Student: One tyrosine stands out on the target, a DUF86 domain-containing protein from Geobacter sp. FeAm09. It shares its stretch of helix with an arginine and two glutamates, so greasy, aromatic and charged chemistry all meet there. I'd like to know what a 76-residue minibinder should put against it.
The target sequence: MECKEEIRRYFDELIALGELVLATKQSPDTPAIGDFVLEPRITYVWVTHVQNLLVKVFGAESAYYENFSYLIGRELTFMPMLRAQELLKSARDSFLPESSVQGYQT
The starting binder: NIEKLTLEEIFEYFDENGVYSEKEIDEKKEYVKENGIEDVEELVEFLDENEEKLSLALKQFRILVKILYYHHKLNQ

Computed backbone of the complex, before any changes:
């Protein structure tokens, strides 16, 4: 059984890893893409596991899961990934706000 | 009964999902063996402790391992 603090910690770890995914951005080989591209292996694995987390926490019919899936269901480049990362941060704070965490820091 | 995530399961995941080629998996297995790493928790700790010294390829490996590790912990 997971307590809320364990689940929030997993959100925090995936968010930190998402920053590393974003940091893999590079110019596309094909200028017509119109965005930076990301390292495809870590992006794929990260997206899959974020989807699993959102389903586990909020359910497959939730706005968080549906909106996240919409963002990553398009061409998954830097800007959609950036928006997906911000959505994940909002989902974490909706689940358990920072002010509710033991050992809160301002 | 809770089962720990094994190194074999991690490499199986990478192979089955096309994350790494067979050659890349062999290289990562050899890296793990050369550094005396016997389980996933040791691997995560080792990669974290040495993060600044890791090649780009190993920095990416660290990210991938940690995603699987935390996903497994949450689903226990």
């Amino acid at each position: 059984m997971e307590c809320k603090e364990e689940i929030r910690r997993y959100f925090d770890e995936l968010i930190a890893l998402g920053e590393l995914v974003l940091a893999t951005k590079q110019s596309p080989d094909t200028p017509a893409i119109g965005d930076f591209v990301l390292e495809p292996r870590i992006t794929y694995v990260w997206v899959t596991h974020v989807q699993n987390l959102l389903v586990k926490v909020f359910g497959a019919e939730s706005a968080y899961y549906e909106n996240f899936s919409y963002l990553i269901g398009r061409e998954l480049t830097f800007m959609p990934m950036l928006r997906a990362q911000e959505l994940l941060k909002s989902a974490r704070d909706s689940f358990l706000p920072e002010s509710s965490v033991q050992g809160y820091q301002t | 009964n809770i089962e720990k995530l094994t190194l074999e399961e991690i490499f199986e995941y990478f192979d089955e999902n096309g994350v790494y080629s067979e050659k890349e998996i062999d290289e990562k297995k050899e890296y793990v063996k050369e550094n005396g790493i016997e389980d996933v928790e040791e691997l995560v700790e080792f990669l974290d402790e040495n993060e600044e010294k890791l090649s780009l390829a190993l920095k990416q490996f660290r990210i991938l391992v940690k995603i699987l590790y935390y996903h497994h912990k949450l689903n226990q």

Tutor: That residue is the target's Tyr10, with Arg9, Glu6 and Glu13 close by. In the starting model, the binder's last helix, helix 4, covers it with Tyr70, His71 and Leu74. The same helix sends Ile63, Leu64 and Ile67 toward the target's Leu17, Leu20, Ile42 and Val45, while the binder's Val19, Tyr20 and Glu24 meet the target's Arg41. One caution: structures and outcomes alike are computed from modelled interfaces, not measured.

Student: Trial 1 joins Glu24→Asp + Ile67→Tyr. Glu24, on helix 2, forms a salt bridge with the target's Arg41, and Ile67, on helix 4, packs against Val45, Trp46 and His49. Is the pair predicted to be harmful or helpful?

Tutor: Harmful, apparently, and by a wide margin. The baseline stays as it was. The model finds no reliable placement for the variant, so there are no new contacts to read. Tyrosine's larger, more polar side chain may suit the space held by isoleucine poorly, but the two mutations can't be separated.

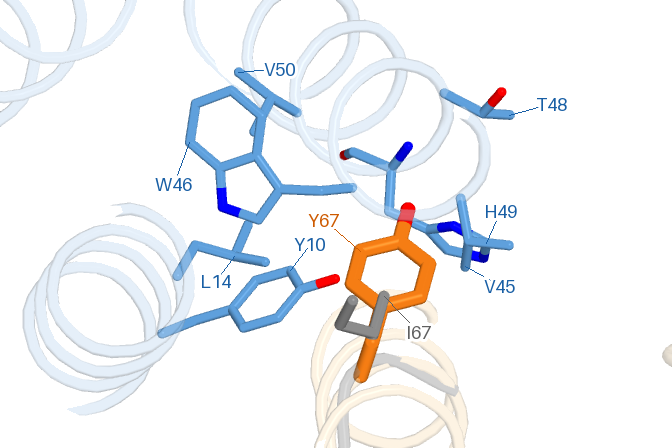
Ile67→Tyr laid onto the earlier design's pose, with the old side chain gray, the new one orange and target residues including Val45, Trp46 and His49 blue. Throughout, dashed lines are the polar contacts of just the one model drawn; the description keeps to bonds found in a majority of the models.

Student: Trial 2 is a single mutation, Lys66→Leu, on helix 4. Lys66 lies against the target's Leu17. If this variant were built, would it be expected to beat the baseline at binding?

Tutor: Probably not; it is predicted to fall short, so lysine stays. Again there is no dependable pose to compare. Leucine should get along with Leu17, so grease alone doesn't settle it. Losing a positive charge near a target helix that carries glutamates is one plausible reason.

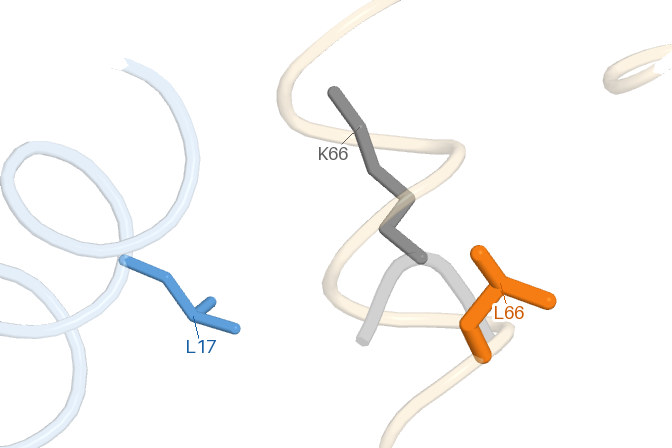
Lys66→Leu, with the target's Leu17 drawn.

Student: Trial 3 is Tyr20→Phe + Leu74→Trp. Tyr20, in a loop, packs on Arg41. Leu74, near the end of helix 4, touches Glu2, Tyr10 and Lys56. Is the variant likely to gain or lose affinity?

Tutor: Likely neither; predicted affinity roughly holds, and the baseline is unchanged. Phe20 still packs on Arg41. Trp74 trades Glu2 and Lys56 for Glu6 and Arg9 while keeping Tyr10, and the binder's Asn75 picks up a hydrogen bond to Lys56. Contacts swapped rather than simply added may explain the tie.

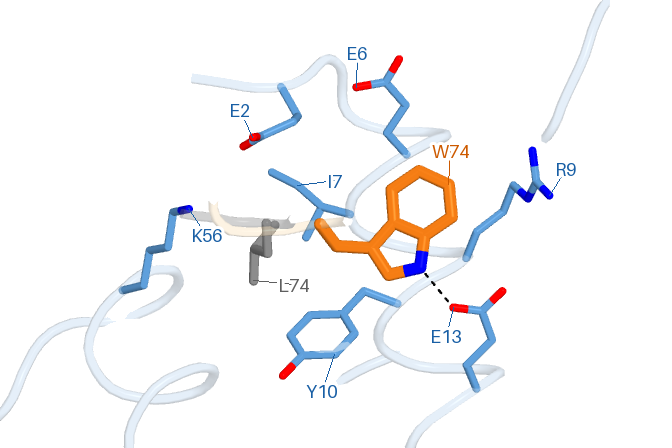
Leu74→Trp, with the target's Glu2, Glu6, Arg9, Tyr10 and Lys56 among the residues drawn.

Student: Trial 4 takes two neighbours on helix 4, Arg62→Lys + Ile63→Arg. Arg62 only grazes Leu20, whereas Ile63 packs on Leu17, Leu20 and Ile42. What happens to predicted binding if we go with both?

Tutor: It gets much weaker, and neither mutation is kept. No trustworthy pose emerges. The likelier culprit is Arg63, which would bring a charge to a patch of leucines and isoleucine, though the pairing leaves some doubt.

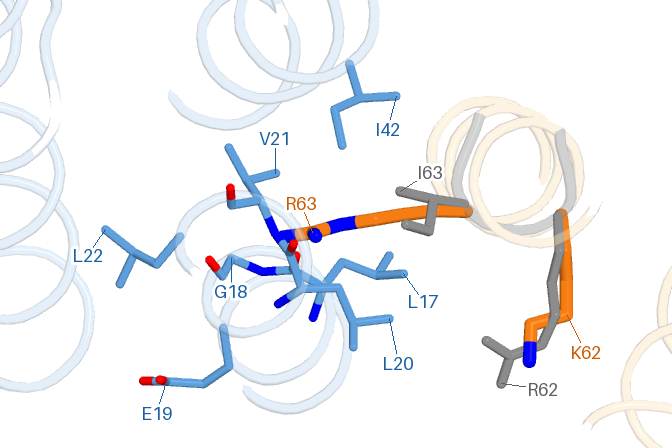
Ile63→Arg and Arg62→Lys laid onto the earlier design's pose, with the target's Leu17, Leu20 and Ile42 among the residues drawn.

Student: Trial 5 brings back Ile67→Tyr, now with Leu68→Met. Ile67 still packs on Val45, Trp46 and His49; Leu68, next along helix 4, makes only slight contact with Val45 and His49. Harmful or helpful, by prediction?

Tutor: Harmful, apparently, and again severely. The baseline holds. The model can't settle on a pose here either. Tyr67 has now failed with two different partners, which strengthens the suspicion that this spot disfavors a bulky, polar-tipped ring, without proving it.

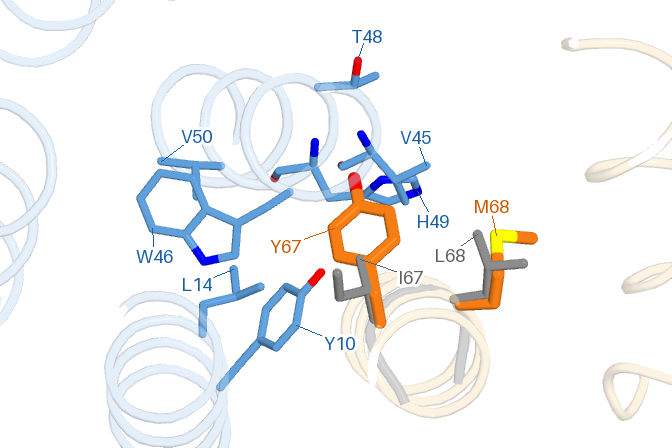
Ile67→Tyr and Leu68→Met laid onto the earlier design's pose, with the target's Val45, Trp46 and His49 among the residues drawn.

Student: Trial 6 is Asn17→Gly + Ile63→Thr. Asn17, on helix 1, just brushes Tyr44, and Ile63 has its contacts with Leu17, Leu20 and Ile42. Assuming this were built, would it be expected to outbind the baseline?

Tutor: Most likely, yes, and by a large predicted margin. Both mutations are carried forward. Thr63 keeps only Leu17, and Gly17 has no lasting target contact. Elsewhere, the binder's Tyr13 gains a hydrogen bond to His49, Leu64 reaches Leu17 and Lys66 reaches Glu13, while Val19 and Tyr20 lose their packing on Arg41. Perhaps the smaller Thr63 lets the binder settle differently, but the contacts don't fully explain so big a gain, or divide the credit.

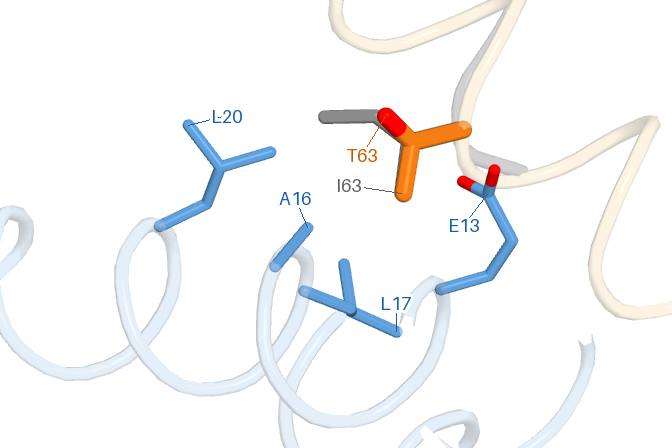
Ile63→Thr, the old binder laid onto the new pose, with the target's Glu13, Ala16, Leu17 and Leu20 drawn.

Student: Trial 7 is Glu24→Lys + Leu68→Gln. In the new baseline Glu24 no longer has a steady target contact, and Leu68 lightly touches His49. Is predicted affinity likely to rise or fall?

Tutor: Likely neither; it about holds, so the baseline stands. Lys24 also lacks a steady contact. Gln68 forms a hydrogen bond to His49, yet that brings no clear predicted gain. A polar side chain at the edge may simply exchange water for the target.

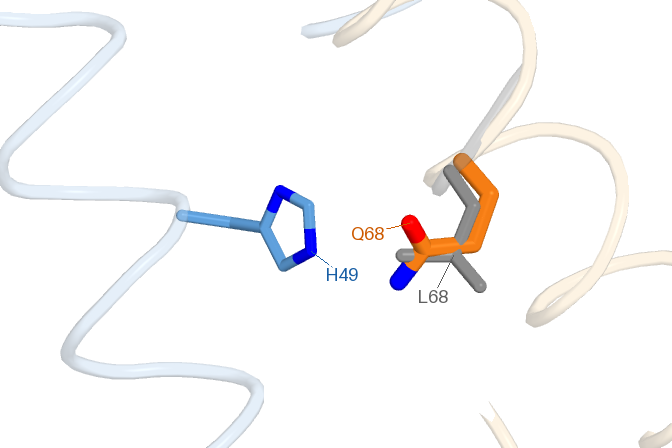
Leu68→Gln, with the target's His49 drawn.

Student: Trial 8 is Tyr13→Trp + Val19→Ala. Tyr13, on helix 1, hydrogen-bonds to His49. Val19, in the loop, has light contact with Arg41 and Val45. What happens to predicted binding with this pair?

Tutor: It becomes far weaker, and both originals stay. Trp13 packs on Val45 but loses the bond to His49, and Ala19 keeps only a light touch on Arg41. The lost hydrogen bond and the smaller side chain at 19 both point the same way, so the blame can't be divided.

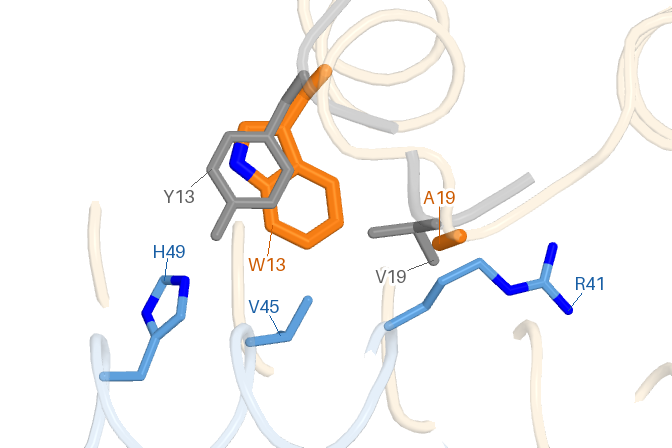
Tyr13→Trp and Val19→Ala, with the target's Arg41, Val45 and His49 drawn.

Student: Trial 9 puts two tryptophans on helix 4: Tyr70→Trp + His71→Trp. Tyr70 packs on Arg9, Tyr10 and Glu13; His71 packs on Tyr10, His49 and Asn52. Does the model call that harmful or helpful?

Tutor: Harmful, apparently, by a large margin; neither is adopted. Trp70 covers Glu6, Arg9 and Tyr10 but leaves Glu13, and Trp71 keeps Tyr10 and His49 but not Asn52. The binder's Lys73 also loses its salt bridge with Glu6. That lost charge pairing may matter more than the added aromatic surface.

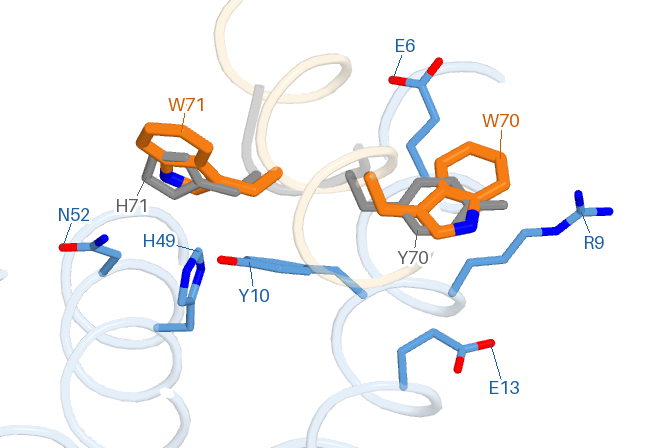
Tyr70→Trp and His71→Trp, with the target's Glu6, Arg9, Tyr10, Glu13, His49 and Asn52 drawn.

Student: Trial 10 goes the other way in size at 71, with His71→Gly alone. His71 still packs on Tyr10, His49 and Asn52. Would the variant be expected to beat the baseline?

Tutor: Most likely, yes; it is predicted to be plainly better, and Gly71 joins the baseline. Only faint contact with Tyr10 and Asn52 remains at 71. Leu74 now packs on Leu53, though it gives up Glu6 and a backbone hydrogen bond to Lys56. Relief from bulk is a possible reason, but the contact changes alone don't account for the gain.

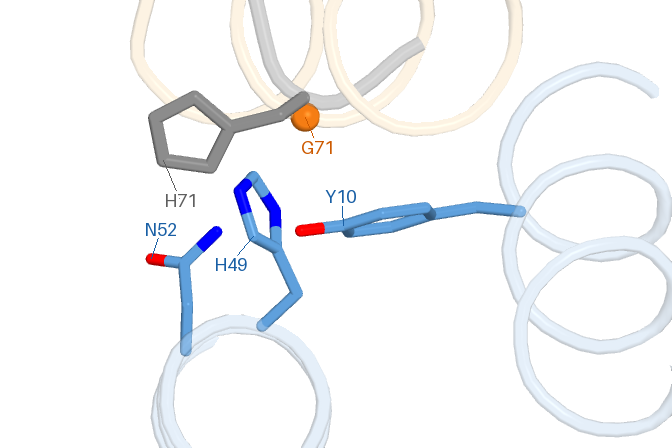
His71→Gly, with the target's Tyr10, His49 and Asn52 drawn.

Student: Trial 11 is Asp39→Ser, in a loop, where the aspartate has no steady contact with the target. Is affinity predicted to move?

Tutor: Likely not; it stays about level, and Asp39 remains. Ser39 has no steady target contact either. With neither residue engaged, a flat result is unsurprising.

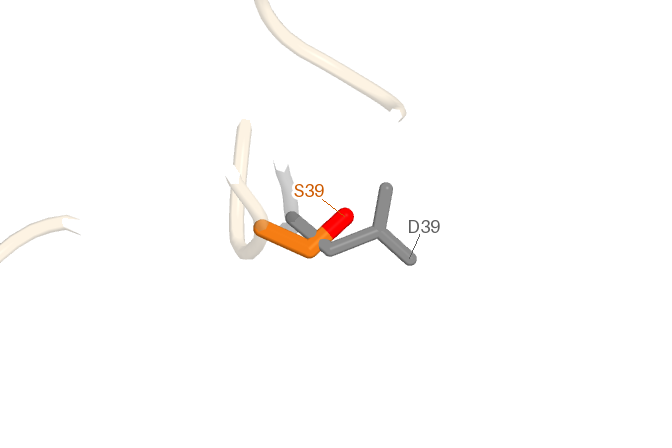
Asp39→Ser, with no target residue close enough to be drawn.

Student: Trial 12 is Lys66→His + Tyr70→His. Lys66 now packs on Glu13 and forms a salt bridge with it. Tyr70 packs on Glu6, Arg9, Tyr10 and Glu13. What does the model expect for binding?

Tutor: Much weaker binding, so both residues stay. His66 still packs on Glu13 and hydrogen-bonds to Arg9, but the salt bridge is gone. His70 hydrogen-bonds to Glu6 and packs on Arg9 and Tyr10, losing Glu13. The binder's Arg62 also ends up near Arg9, like charge beside like. New hydrogen bonds apparently don't repay the lost salt bridge and packing.

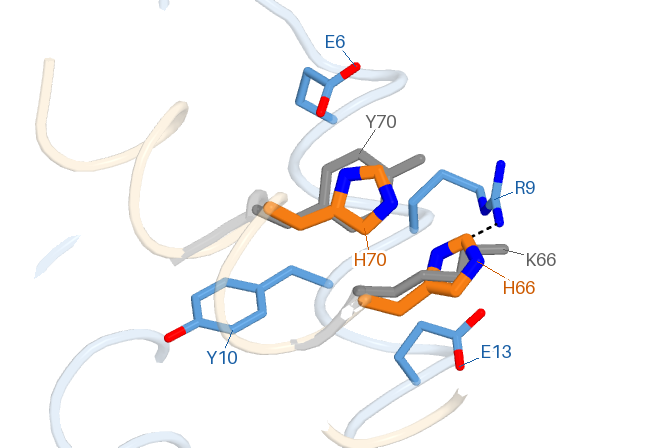
Tyr70→His and Lys66→His, with the target's Glu6, Arg9, Tyr10 and Glu13 drawn.

Student: Trial 13 is Val19→Ile + Ile67→Val. Val19 has light contact with Arg41 and Val45; Ile67 now packs on Glu13, Leu14, Leu17 and His49. Harmful or helpful, as predicted?

Tutor: Helpful, apparently, and plainly so. Both mutations enter the baseline. Ile19 packs properly on Arg41 and Val45, Val67 keeps all four of its predecessor's contacts, and Thr63 adds Ala16 and Leu20. Extra greasy surface at 19 is a likely contributor, but the pair was tested only together.

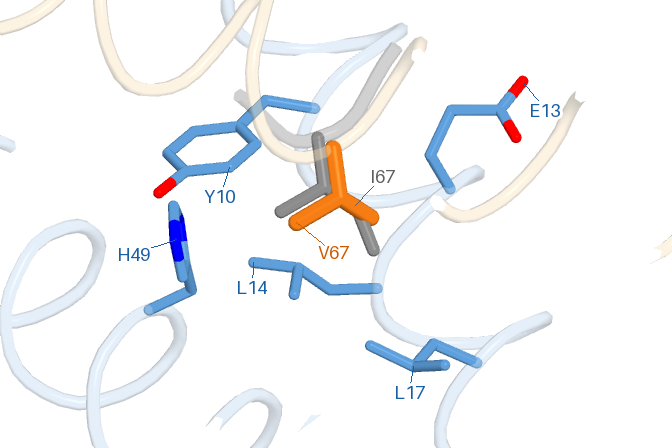
Ile67→Val, with the target's Tyr10, Glu13, Leu14, Leu17 and His49 drawn.

Student: Trial 14 is Tyr70→Arg + Leu74→Phe. Tyr70 packs on Glu6, Arg9, Tyr10 and Glu13, and Leu74 on Ile7, Tyr10, Leu53 and Lys56. If built, would it be expected to come out ahead?

Tutor: Probably not; it is predicted to fall short, and the baseline is kept. Arg70 forms salt bridges with Glu6 and Glu13 but also sits near Arg9. Phe74 keeps Leu74's contacts and adds Glu2. Meanwhile Lys66 loses its salt bridge with Glu13, so the new positive charge may partly duplicate one already in use.

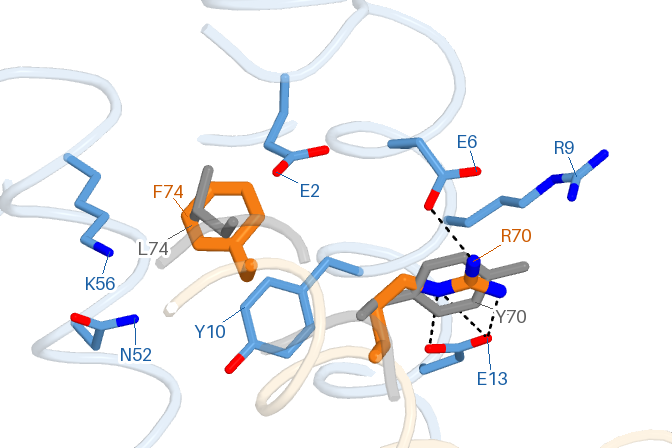
Leu74→Phe and Tyr70→Arg, with the target's Glu6, Arg9, Tyr10, Glu13 and Lys56 among the residues drawn.

Student: Trial 15 is Ile19→Tyr + Leu68→Lys. Ile19 packs on Arg41 and Val45, while Leu68 skims His49. Is a gain or loss of affinity more likely?

Tutor: A loss, and a large one by prediction; neither mutation is kept. Tyr19 holds Val45 but drops Arg41, and Lys68 still only skims His49. Tyr13 regains its hydrogen bond to His49 but loses Val45. Tyrosine's size and polarity may fit less well at 19, though Lys68 could share the blame.

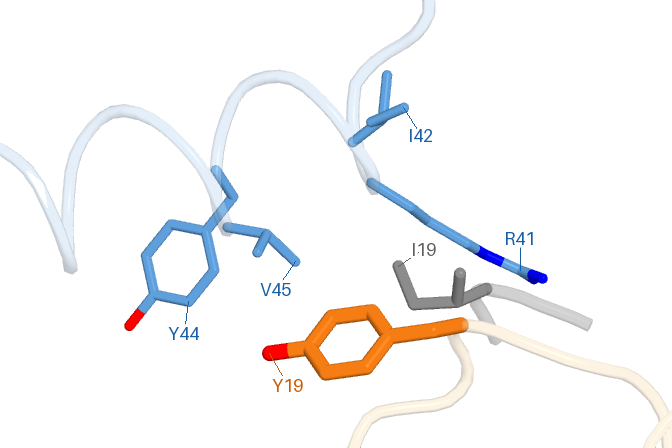
Ile19→Tyr, with the target's Arg41, Ile42, Tyr44 and Val45 drawn.

Student: Trial 16 is Ile19→Thr + Lys66→Leu. Ile19 packs on Arg41 and Val45; Lys66 packs on Glu13 and pairs with its charge. What happens to predicted binding?

Tutor: It gets weaker, and the baseline is untouched. Thr19 is reduced to light contact. Leu66 still packs on Glu13 but cannot form a salt bridge. The binder's Arg62 pairs with Glu13 instead, though it also nears Arg9. Less greasy contact at 19 and a lost charge at 66 are both reasonable explanations.

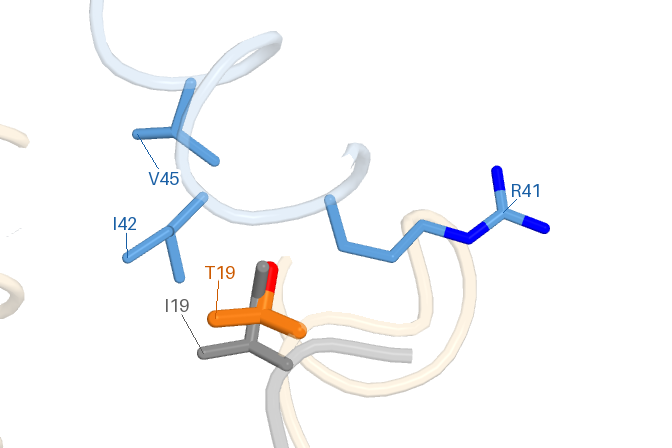
Ile19→Thr, with the target's Arg41, Ile42 and Val45 drawn.

Student: Trial 17 is Tyr70→Ser + Leu74→Met. Tyr70 spans Glu6, Arg9, Tyr10 and Glu13; Leu74 packs on Ile7, Tyr10, Leu53 and Lys56. Harmful or helpful in the model?

Tutor: Harmful, apparently, and strongly; both originals stay. Ser70 packs only on Tyr10, with a hydrogen bond to Glu13. Met74 gains Glu2 but loses Leu53. Lys66's salt bridge with Glu13 disappears too. Serine's small side chain offers far less surface than tyrosine's ring, a likely part of the loss.

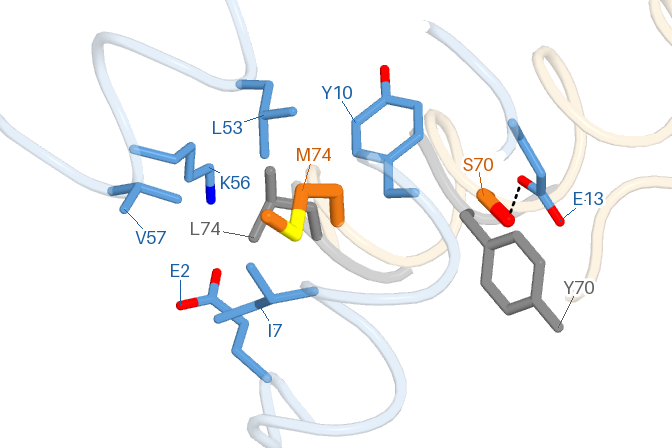
Leu74→Met and Tyr70→Ser, with the target's Glu2, Ile7, Tyr10, Glu13, Leu53 and Lys56 among the residues drawn.

Student: Trial 18 reverses a charge on helix 3, Lys53→Glu. Lys53 has no steady target contact. Would this be expected to beat the baseline?

Tutor: Probably not; the two are predicted to be about even, so Lys53 stays. Glu53 makes no steady contact either, which fits the lack of change.

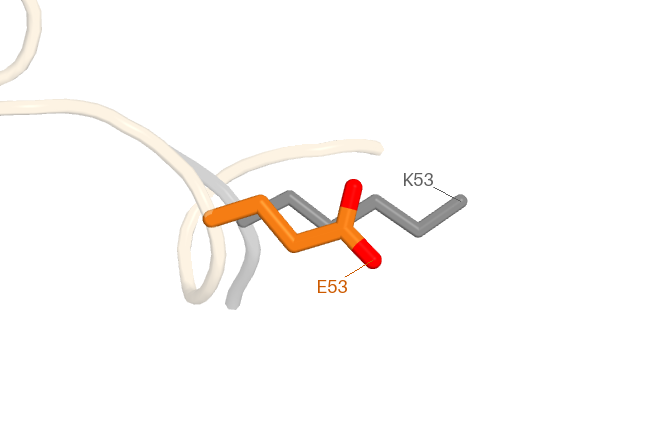
Lys53→Glu, with no target residue close enough to be drawn.

Student: Trial 19 is Tyr70→Pro, alone. Tyr70 still packs on Glu6, Arg9, Tyr10 and Glu13. Is affinity likely to be gained or lost?

Tutor: Lost, by a large predicted margin, and tyrosine stays. There is no reliable pose to inspect. Proline removes the aromatic ring and tends to disrupt a helix, so either effect could be responsible.

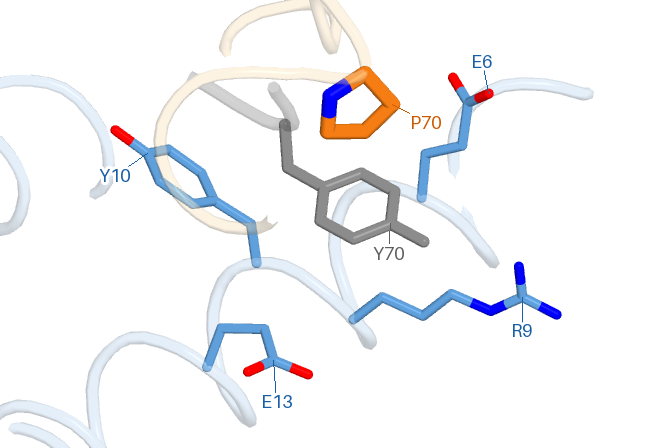
Tyr70→Pro laid onto the earlier design's pose, with the target's Glu6, Arg9, Tyr10 and Glu13 drawn.

Student: So which design finishes as the best, and what does it carry?

Tutor: The one from trial 13, predicted to be far better than the start. It carries Asn17→Gly, Val19→Ile, Ile63→Thr, Ile67→Val and His71→Gly.
The final sequence: NIEKLTLEEIFEYFDEGGIYSEKEIDEKKEYVKENGIEDVEELVEFLDENEEKLSLALKQFRTLVKVLYYGHKLNQ

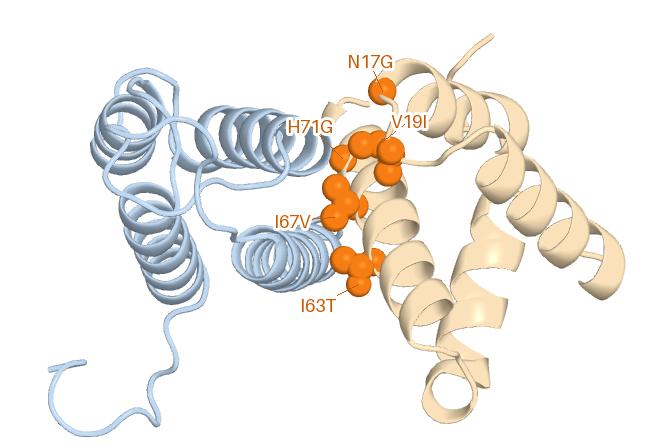
The whole final complex, target pale blue and binder pale orange, with the side chains that differ from the start as orange spheres.

Student: What, then, does this target want from a binder?

Tutor: The predictions favor a helix whose side chains match a mixed surface. Facing Tyr10, Arg9 and the two glutamates, position 70 wants tyrosine: tryptophan, histidine, arginine, serine and proline all fare worse, though only proline was tried alone. Position 66 wants lysine, which pairs with Glu13; leucine loses even by itself. Lys73 makes a similar pairing with Glu6, but was never varied.

Position 67 favors a compact, branched greasy residue, valine or isoleucine, over tyrosine. At 63, threonine arrives with a large gain shared with Gly17, while arginine appears in a poor pair. At 19, isoleucine packs on Arg41 and Val45; alanine, threonine and tyrosine all sit in losing pairs. Position 71 favors glycine over histidine, the clearest single improvement. Leucine serves well at 74, where tryptophan came out even in an earlier background, and tyrosine at 13 looks worth keeping, on the evidence of one pair.

What to avoid is bulk at 67, charge against the leucines near 63, and giving up the lysine at 66 or the tyrosine at 70 for a few new hydrogen bonds. Changes at 39 and 53, away from the target, are predicted to matter little.